Biochemist: The target is a HEAT repeat domain-containing protein from Enterobacterales: MSTTAISRLVDLTRDTNNDVKTAAIYALGESGYKTTATISRLTDLTRDINNDVKIAAIKALGRILRPDTATH

The starting antibody Fv, numbered sequentially along its heavy (HC) and light (LC) chains, is: VH: EVQLVESGAEVKKPGSSVKVSCKASGYTFNRYEMHWVRQAPGQGLEWMGGIITIIGQAYYAQKFQGRVTITADESTSTAYMELSSLRSEDTAVYYCARGDSDTDFNMAVWGQGTTVTVSS VL: QSALTQPASVSGSLGQSVTISCTGTSSFDIGDDDVSWYQQHPGKAPNLMIYEDKRASGVSNRFSGSKSGNTASLTISGLQAEDEADYYCSSVTESNSAVFGGGTKLTVL

Here is the predicted structure of the unmutated complex.
């Protein structure tokens, strides 16, 4: 996974357009790129004033925190 | 002001372990990854591993897998690196370094370094 | 070995420009990954200078970074005596591991 691409998605979660924000949030969740930066950003977005953004962040946070594989 | 203050210098015997602490201040500890980087005398920088502080999940360079343990304590804003089965080649300065909030790997803040000397 | 190759040393005269290269090996393509540059004076911790093509806070505009193909470059213009130091490039592997180049000693003549 490109660090440039992830950094771009994180920046887009700060876009003033809530549709763009929401798309970036879902993309971060689907990426599975589990780092301090991505988890922290998604956690902050669960407190967004806009309900669509908030719901997207909750779903993305749940998705990004899933283990990739059930292993021992 | 953002600071990382490491524990004091250590002199260790081969086969023992060392645990270096890194106390963070001036920022929200769980918002940034913490990395550990060492430098042997006259040598370059060598990344050892890091920790996803917000979930407490560490990850390691393959070279150190099985010998290094990285942990963090959010309540004290302190990260730890423990290196076991020490050999003379482990004589180095050990740095903690804080990653950035975007990519986690741009290390803008460094501790002062902890000298660990492994001698018989 | 190190996934990033740097020259062992470079030199330049006061007021001139130098470029330090950082090239991925056959097993590591820098490609789209960020490359960072660190300066280290003797006895001191490394200091972040450049990340991607941006300067870290407080870093002189004499320092610039660029990337083309599998090579990143740090360019220092208007060389000053204080620029004499070791310089390391760094990047991230696909497995989210940081790597450092072997380092370049810059001598200012």
């Amino acid at each position: 996974m490109s660090t440039t691409a992830i950094s771009r998605l994180v920046d887009l979660t700060r876009d003033t357009n809530n549709d763009v924000k929401t798309a970036a949030i879902y993309a971060l969740g689907e990426s599975g790129y589990k780092t301090t930066a991505t988890i922290s950003r998604l956690t902050d977005l669960t407190r967004d004033i806009n309900n669509d953004v908030k719901i997207a962040a909750i779903k993305a946070l749940g998705r990004i925190l899933r283990p990739d594989t059930a292993t021992h | 002001e953002v600071q990382l203050v490491e524990s004091g210098a250590e002199v260790k015997k081969p086969g023992s372990s060392v645990k270096v602490s890194c106390k963070a201040s001036g920022y929200t500890f769980n918002r940034y990854e913490m990395h550990w980087v060492r430098q042997a005398p006259g040598q370059g920088l060598e990344w050892m591993g890091g920790i996803i502080t917000i979930i407490g999940q560490a990850y390691y360079a393959q070279k150190f897998q099985g010998r290094v343990t990285i942990t963090a304590d959010e309540s004290t804003s302190t990260a730890y690196m423990e290196l076991s089965s020490l050999r003379s080649e482990d004589t180095a300065v050990y740095y903690c370094a804080r990653g950035d909030s975007d990519t986690d790997f741009n290390m803008a803040v460094w501790g002062q370094g902890t000298t660990v000397t492994v001698s018989s | 070995q190190s996934a990033l190759t740097q020259p062992a040393s470079v030199s330049g005269s006061l007021g001139q420009s130098v470029t330090i290269s950082c090239t991925g090996t056959s097993s590591f393509d820098i490609g789209d990954d960020d490359v960072s540059w660190y300066q280290q004076h003797p006895g001191k911790a490394p200091n972040l200078m450049i990340y991607e093509d941006k300067r870290a806070s407080g870093v002189s505009n004499r320092f610039s970074g660029s990337k083309s193909g599998n090579t990143a470059s740090l360019t220092i213009s208007g060389l000053q005596a204080e620029d004499e130091a070791d310089y390391y490039c760094s990047s991230v592997t696909e497995s989210n591991s940081a790597v450092f180049g072997g380092g370049t000693k810059l001598t200012v003549l």

Structural biologist: All structures and binding changes here are computed predictions, not laboratory measurements.

Biochemist: True or false: HC I51Y + T53S strengthens binding.

Structural biologist: False; predicted binding gets weaker. HC I51 only grazes target T36, while the HC T53 backbone hydrogen-bonds to it. The mutant cannot be placed reliably, so its contacts offer no explanation.

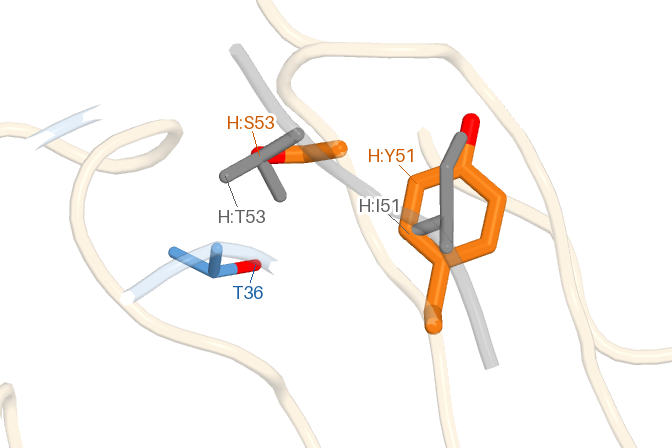
HC I51Y + T53S beside target T36, with old side chains gray, new ones orange and target residues blue. The close-ups each come from a single predicted structure, whose polar contacts are dashed; the text counts only contacts that most of the models share.

Biochemist: How would you describe the impact of HC E33D?

Structural biologist: Strongly positive, by prediction, and this becomes the parent sequence. Aspartate keeps glutamate's hydrogen bonds to the side chain and backbone of target T36, but rests against T35 instead of T36. HC T53 and HC I54 gain contacts with T36, suggesting that the shorter acid lets neighboring residues settle closer.

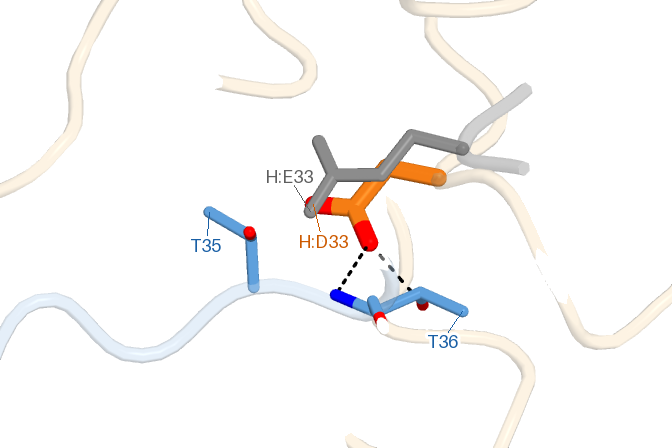
HC E33D with target T35 and T36.

Biochemist: Is HC T53L + LC E94P a stronger binder than the parent sequence?

Structural biologist: No, it is predicted to be weaker. Leucine keeps the backbone hydrogen bond to target T36 but lacks the hydroxyl for threonine's side-chain bond. LC 94 merely brushes target M1 either way. The missing hydroxyl may matter, though proline could contribute.

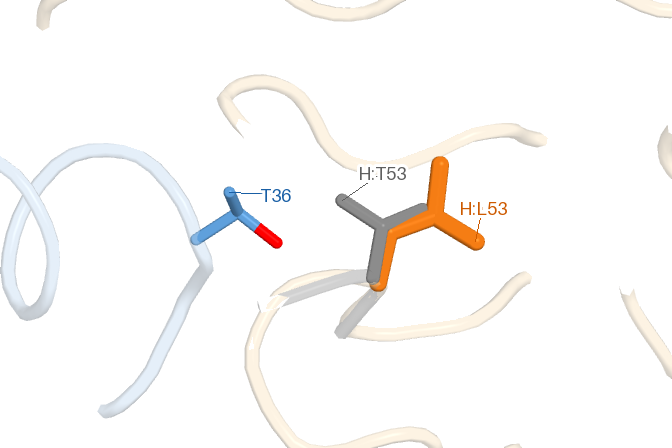
HC T53L with target T36.

Biochemist: Estimate whether HC D100M improves, impairs or maintains binding.

Structural biologist: It is expected to impair it greatly. Aspartate hardly reaches target A37, and methionine makes no lasting contact. However, HC D33, T53 and T103 all lose contacts, so the aspartate may help shape the binding loops.

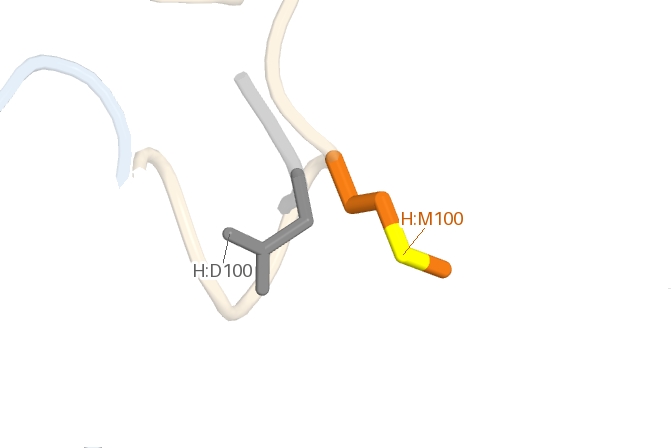
HC D100M, with no target residue close enough to draw.

Biochemist: Does binding rise after LC D34L + V92I?

Structural biologist: Yes, predicted binding rises, and both carry forward. LC 34 trades hydrogen bonding and packing with target T4 for packing against T3. LC 92 still leans on T3 and adds a backbone hydrogen bond to it. Nonpolar side chains may suit that threonine's methyl group, but neither substitution can take sole credit.

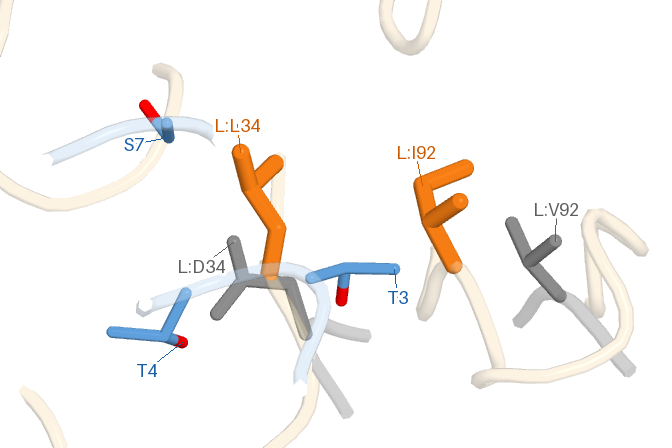
LC D34L + V92I with target T3, T4 and S7.

Biochemist: Briefly: HC D104G + M107D and binding?

Structural biologist: A large predicted loss. HC D104 nestles against target T35 and A37 and hydrogen-bonds to the backbone of T36 and A37, whereas glycine only skims this patch. HC 107 has no persistent target contact in either form, though a charge there might disturb the antibody itself.

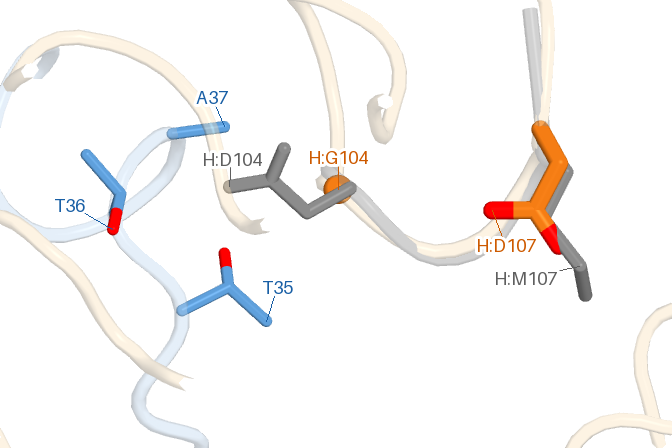
HC D104G + M107D with target T35, T36 and A37.

Biochemist: True or false: HC T53N + LC K54Y strengthens binding.

Structural biologist: False; modelled binding gets much weaker. Asparagine, though polar, does not reproduce threonine's side-chain hydrogen bond to target T36. Tyrosine gives up lysine's salt bridge with target D11 and finds no stable replacement. Either loss could matter.

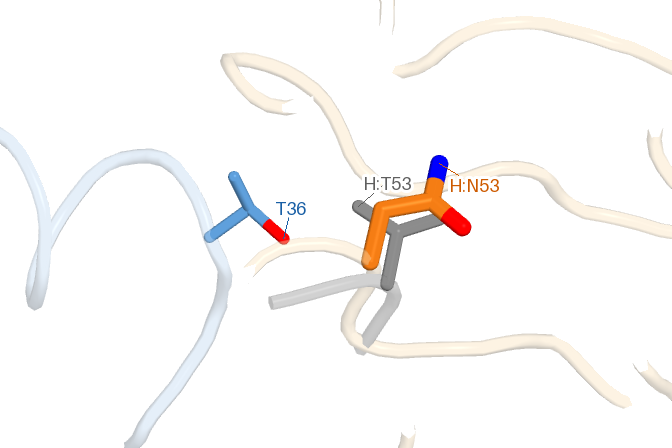
HC T53N with target T36.

Biochemist: What is the impact of HC I52W + LC D33S?

Structural biologist: Strongly negative, by prediction. HC I52 lies across target K34, T35 and T36; tryptophan gains a hydrogen bond to the K34 backbone but leaves T36. LC 33 loses its backbone hydrogen bond to target T4. The bulky ring may fit poorly, but the substitutions are not separated.

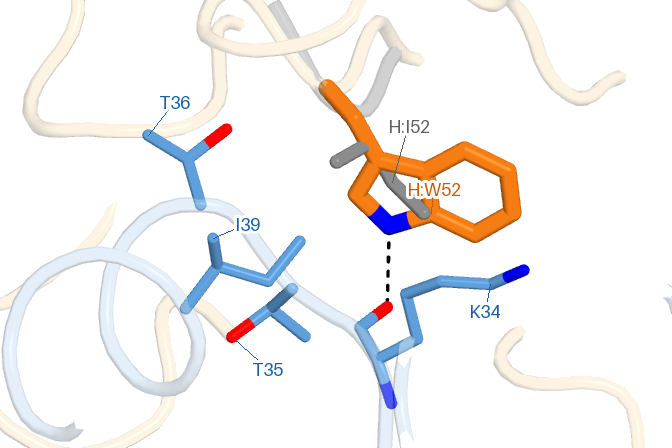
HC I52W with target K34, T35, T36 and I39.

Biochemist: Is HC I55A + D102N a stronger binder than the parent sequence?

Structural biologist: No, weaker in the prediction. Alanine loses isoleucine's packing against target K34. Asparagine removes a like-charge pairing with target D11, hydrogen-bonds to S7 and D11 and touches V10, but forfeits the salt bridge with R14. The new contacts apparently do not repay the losses.

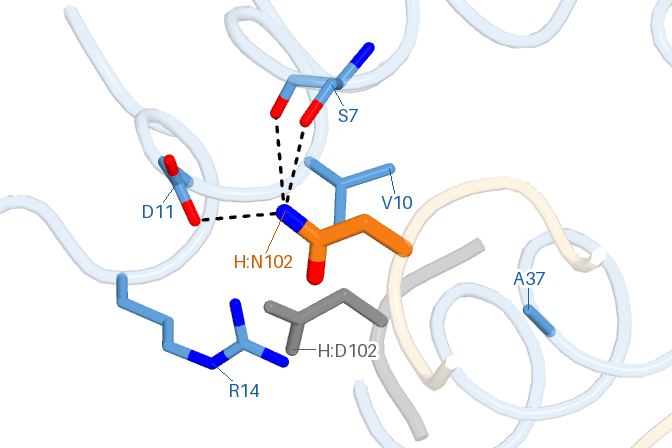
HC D102N with target S7, V10, D11, R14 and A37.

Biochemist: Would HC D104S improve, impair or maintain binding?

Structural biologist: It is expected to impair it. Serine hydrogen-bonds to target T35 and keeps the bond to the A37 backbone, but loses aspartate's A37 packing and its bond to the T36 backbone. In this parent sequence, the acid may better suit the start of that helix, where backbone amides are exposed.

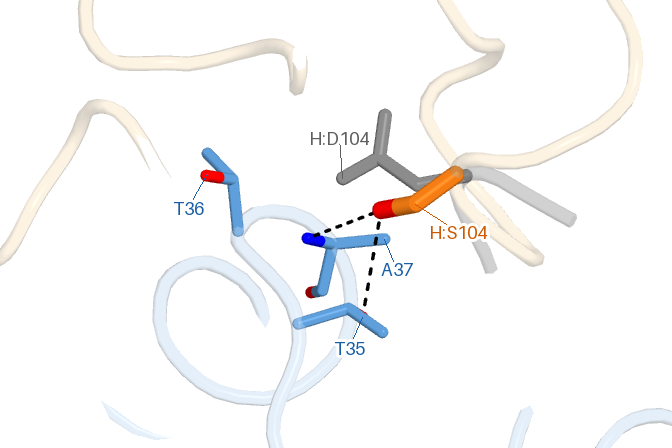
HC D104S with target T35, T36 and A37.

Biochemist: Does binding rise after LC N96D?

Structural biologist: No, predicted binding stays about flat, so the parent sequence stands. Asparagine contacts target Y33, whereas aspartate lies against target H72. HC T103 picks up contacts with Y33, which may compensate.

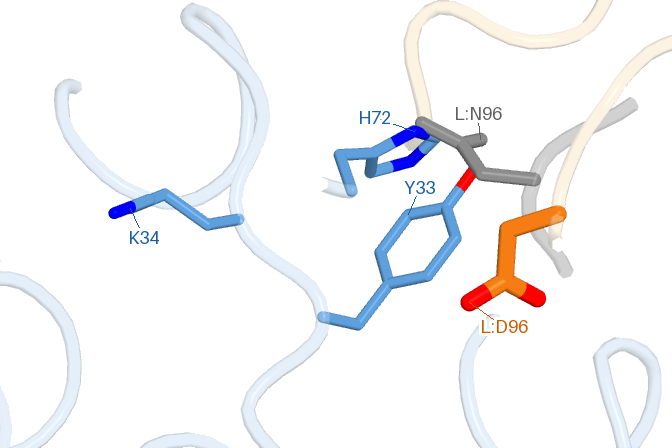
LC N96D with target Y33, K34 and H72.

Biochemist: Briefly: HC R31S + LC D32N and binding?

Structural biologist: Predicted to impair it. Serine cannot replace arginine's salt bridge with target D44. LC 32 keeps its contacts with target S2 and T4, largely through its backbone. The salt bridge is the plausible cause, though no mutant isolates it.

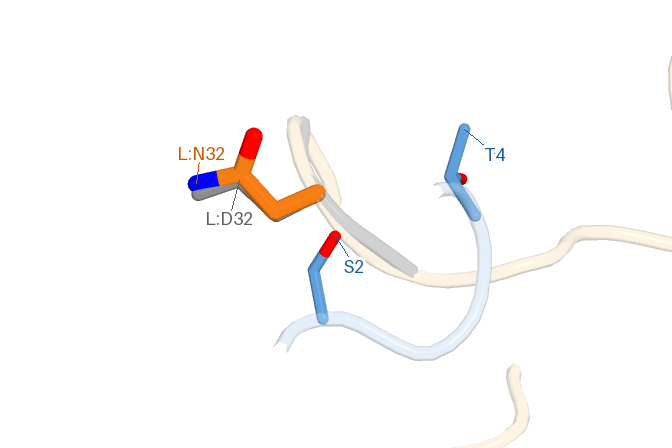
LC D32N with target S2 and T4.

Biochemist: True or false: HC F105D strengthens binding.

Structural biologist: False; computed binding gets far weaker. Phenylalanine sits against target T3, I6, Y33 and T35, while aspartate holds no stable contact. A small charged group is probably a poor match for the nonpolar surface that the ring covers.

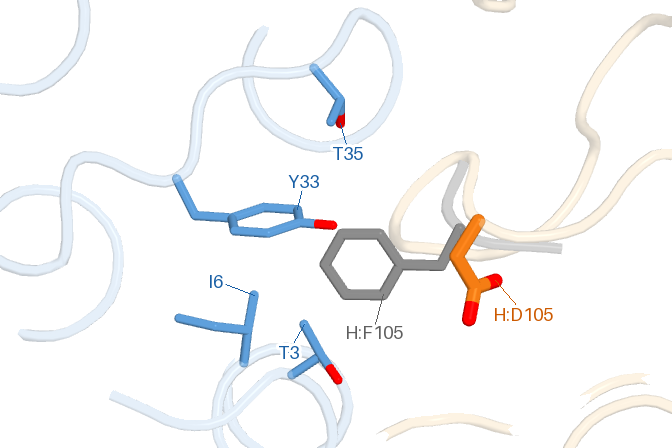
HC F105D with target T3, I6, Y33 and T35.

Biochemist: How would you describe the impact of HC D104S + LC I92V?

Structural biologist: Positive, by prediction, and this becomes the parent sequence. Serine again hydrogen-bonds to target T35 instead of the T36 backbone, and valine keeps isoleucine's contacts with target T3. Elsewhere, HC Q57 gains a hydrogen bond to target K34. Since HC D104S alone ranks worse, restoring valine makes the difference alongside serine, although its own contacts do not show why.

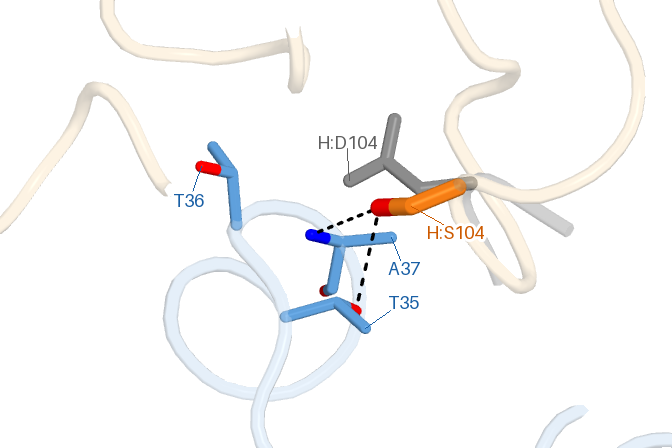
HC D104S with target T35, T36 and A37.

Biochemist: Is LC D32G + D33N a stronger binder than the parent sequence?

Structural biologist: No, it is predicted to be much weaker. Glycine keeps the backbone hydrogen bonds to target S2 and T4 but loses packing against S2. Asparagine retains the bond to target T3 and adds one to its backbone. Farther away, HC I55 and Q57 let go of target K34. Glycine may loosen the loop, but the local contacts hardly explain so large a drop.

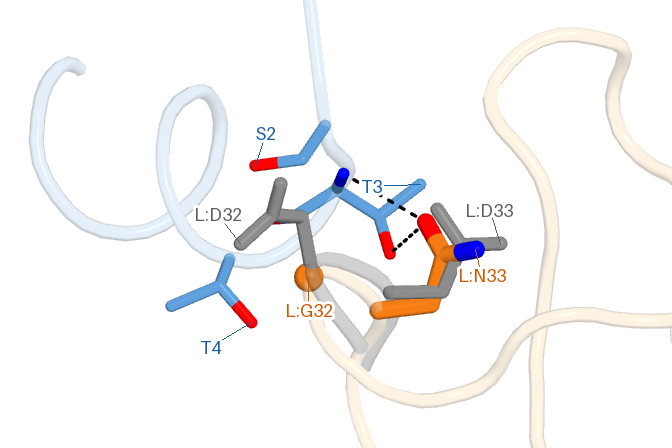
LC D32G + D33N with target S2, T3 and T4.

Biochemist: Which design ranks best overall?

Structural biologist: The one carrying HC E33D + HC D104S + LC D34L, which has a confidently modelled interface and far better predicted binding than the start: VH: EVQLVESGAEVKKPGSSVKVSCKASGYTFNRYDMHWVRQAPGQGLEWMGGIITIIGQAYYAQKFQGRVTITADESTSTAYMELSSLRSEDTAVYYCARGDSDTSFNMAVWGQGTTVTVSS VL: QSALTQPASVSGSLGQSVTISCTGTSSFDIGDDLVSWYQQHPGKAPNLMIYEDKRASGVSNRFSGSKSGNTASLTISGLQAEDEADYYCSSVTESNSAVFGGGTKLTVL

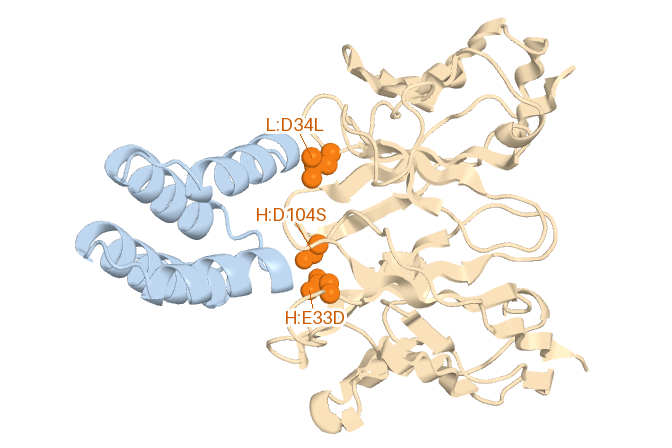
The whole final complex, with the target pale blue, the binder pale orange and side chains that differ from the start as orange spheres.

Biochemist: What does this target want from a binder?

Structural biologist: The predictions favor a close fit around target K34 to I39: a short acid at HC 33 and threonine at HC 53 hydrogen-bonding to T36, with isoleucines at HC 52, 54 and 55 supplying packing. Serine at HC 104 suits target T35 and A37 when LC 92 is valine.

At target S2 to T4, they favor backbone hydrogen bonds from the light chain, with leucine at LC 34 and valine at LC 92 against T3. They also support keeping HC R31 opposite target D44 and HC D102 opposite target R14, though much of this evidence comes from paired substitutions.

They argue against methionine in place of HC D100 and an acid in place of the HC F105 ring. With less certainty, they disfavor extra bulk at HC 52, replacing HC T53, removing salt bridges, and glycine at HC 104 or LC 32.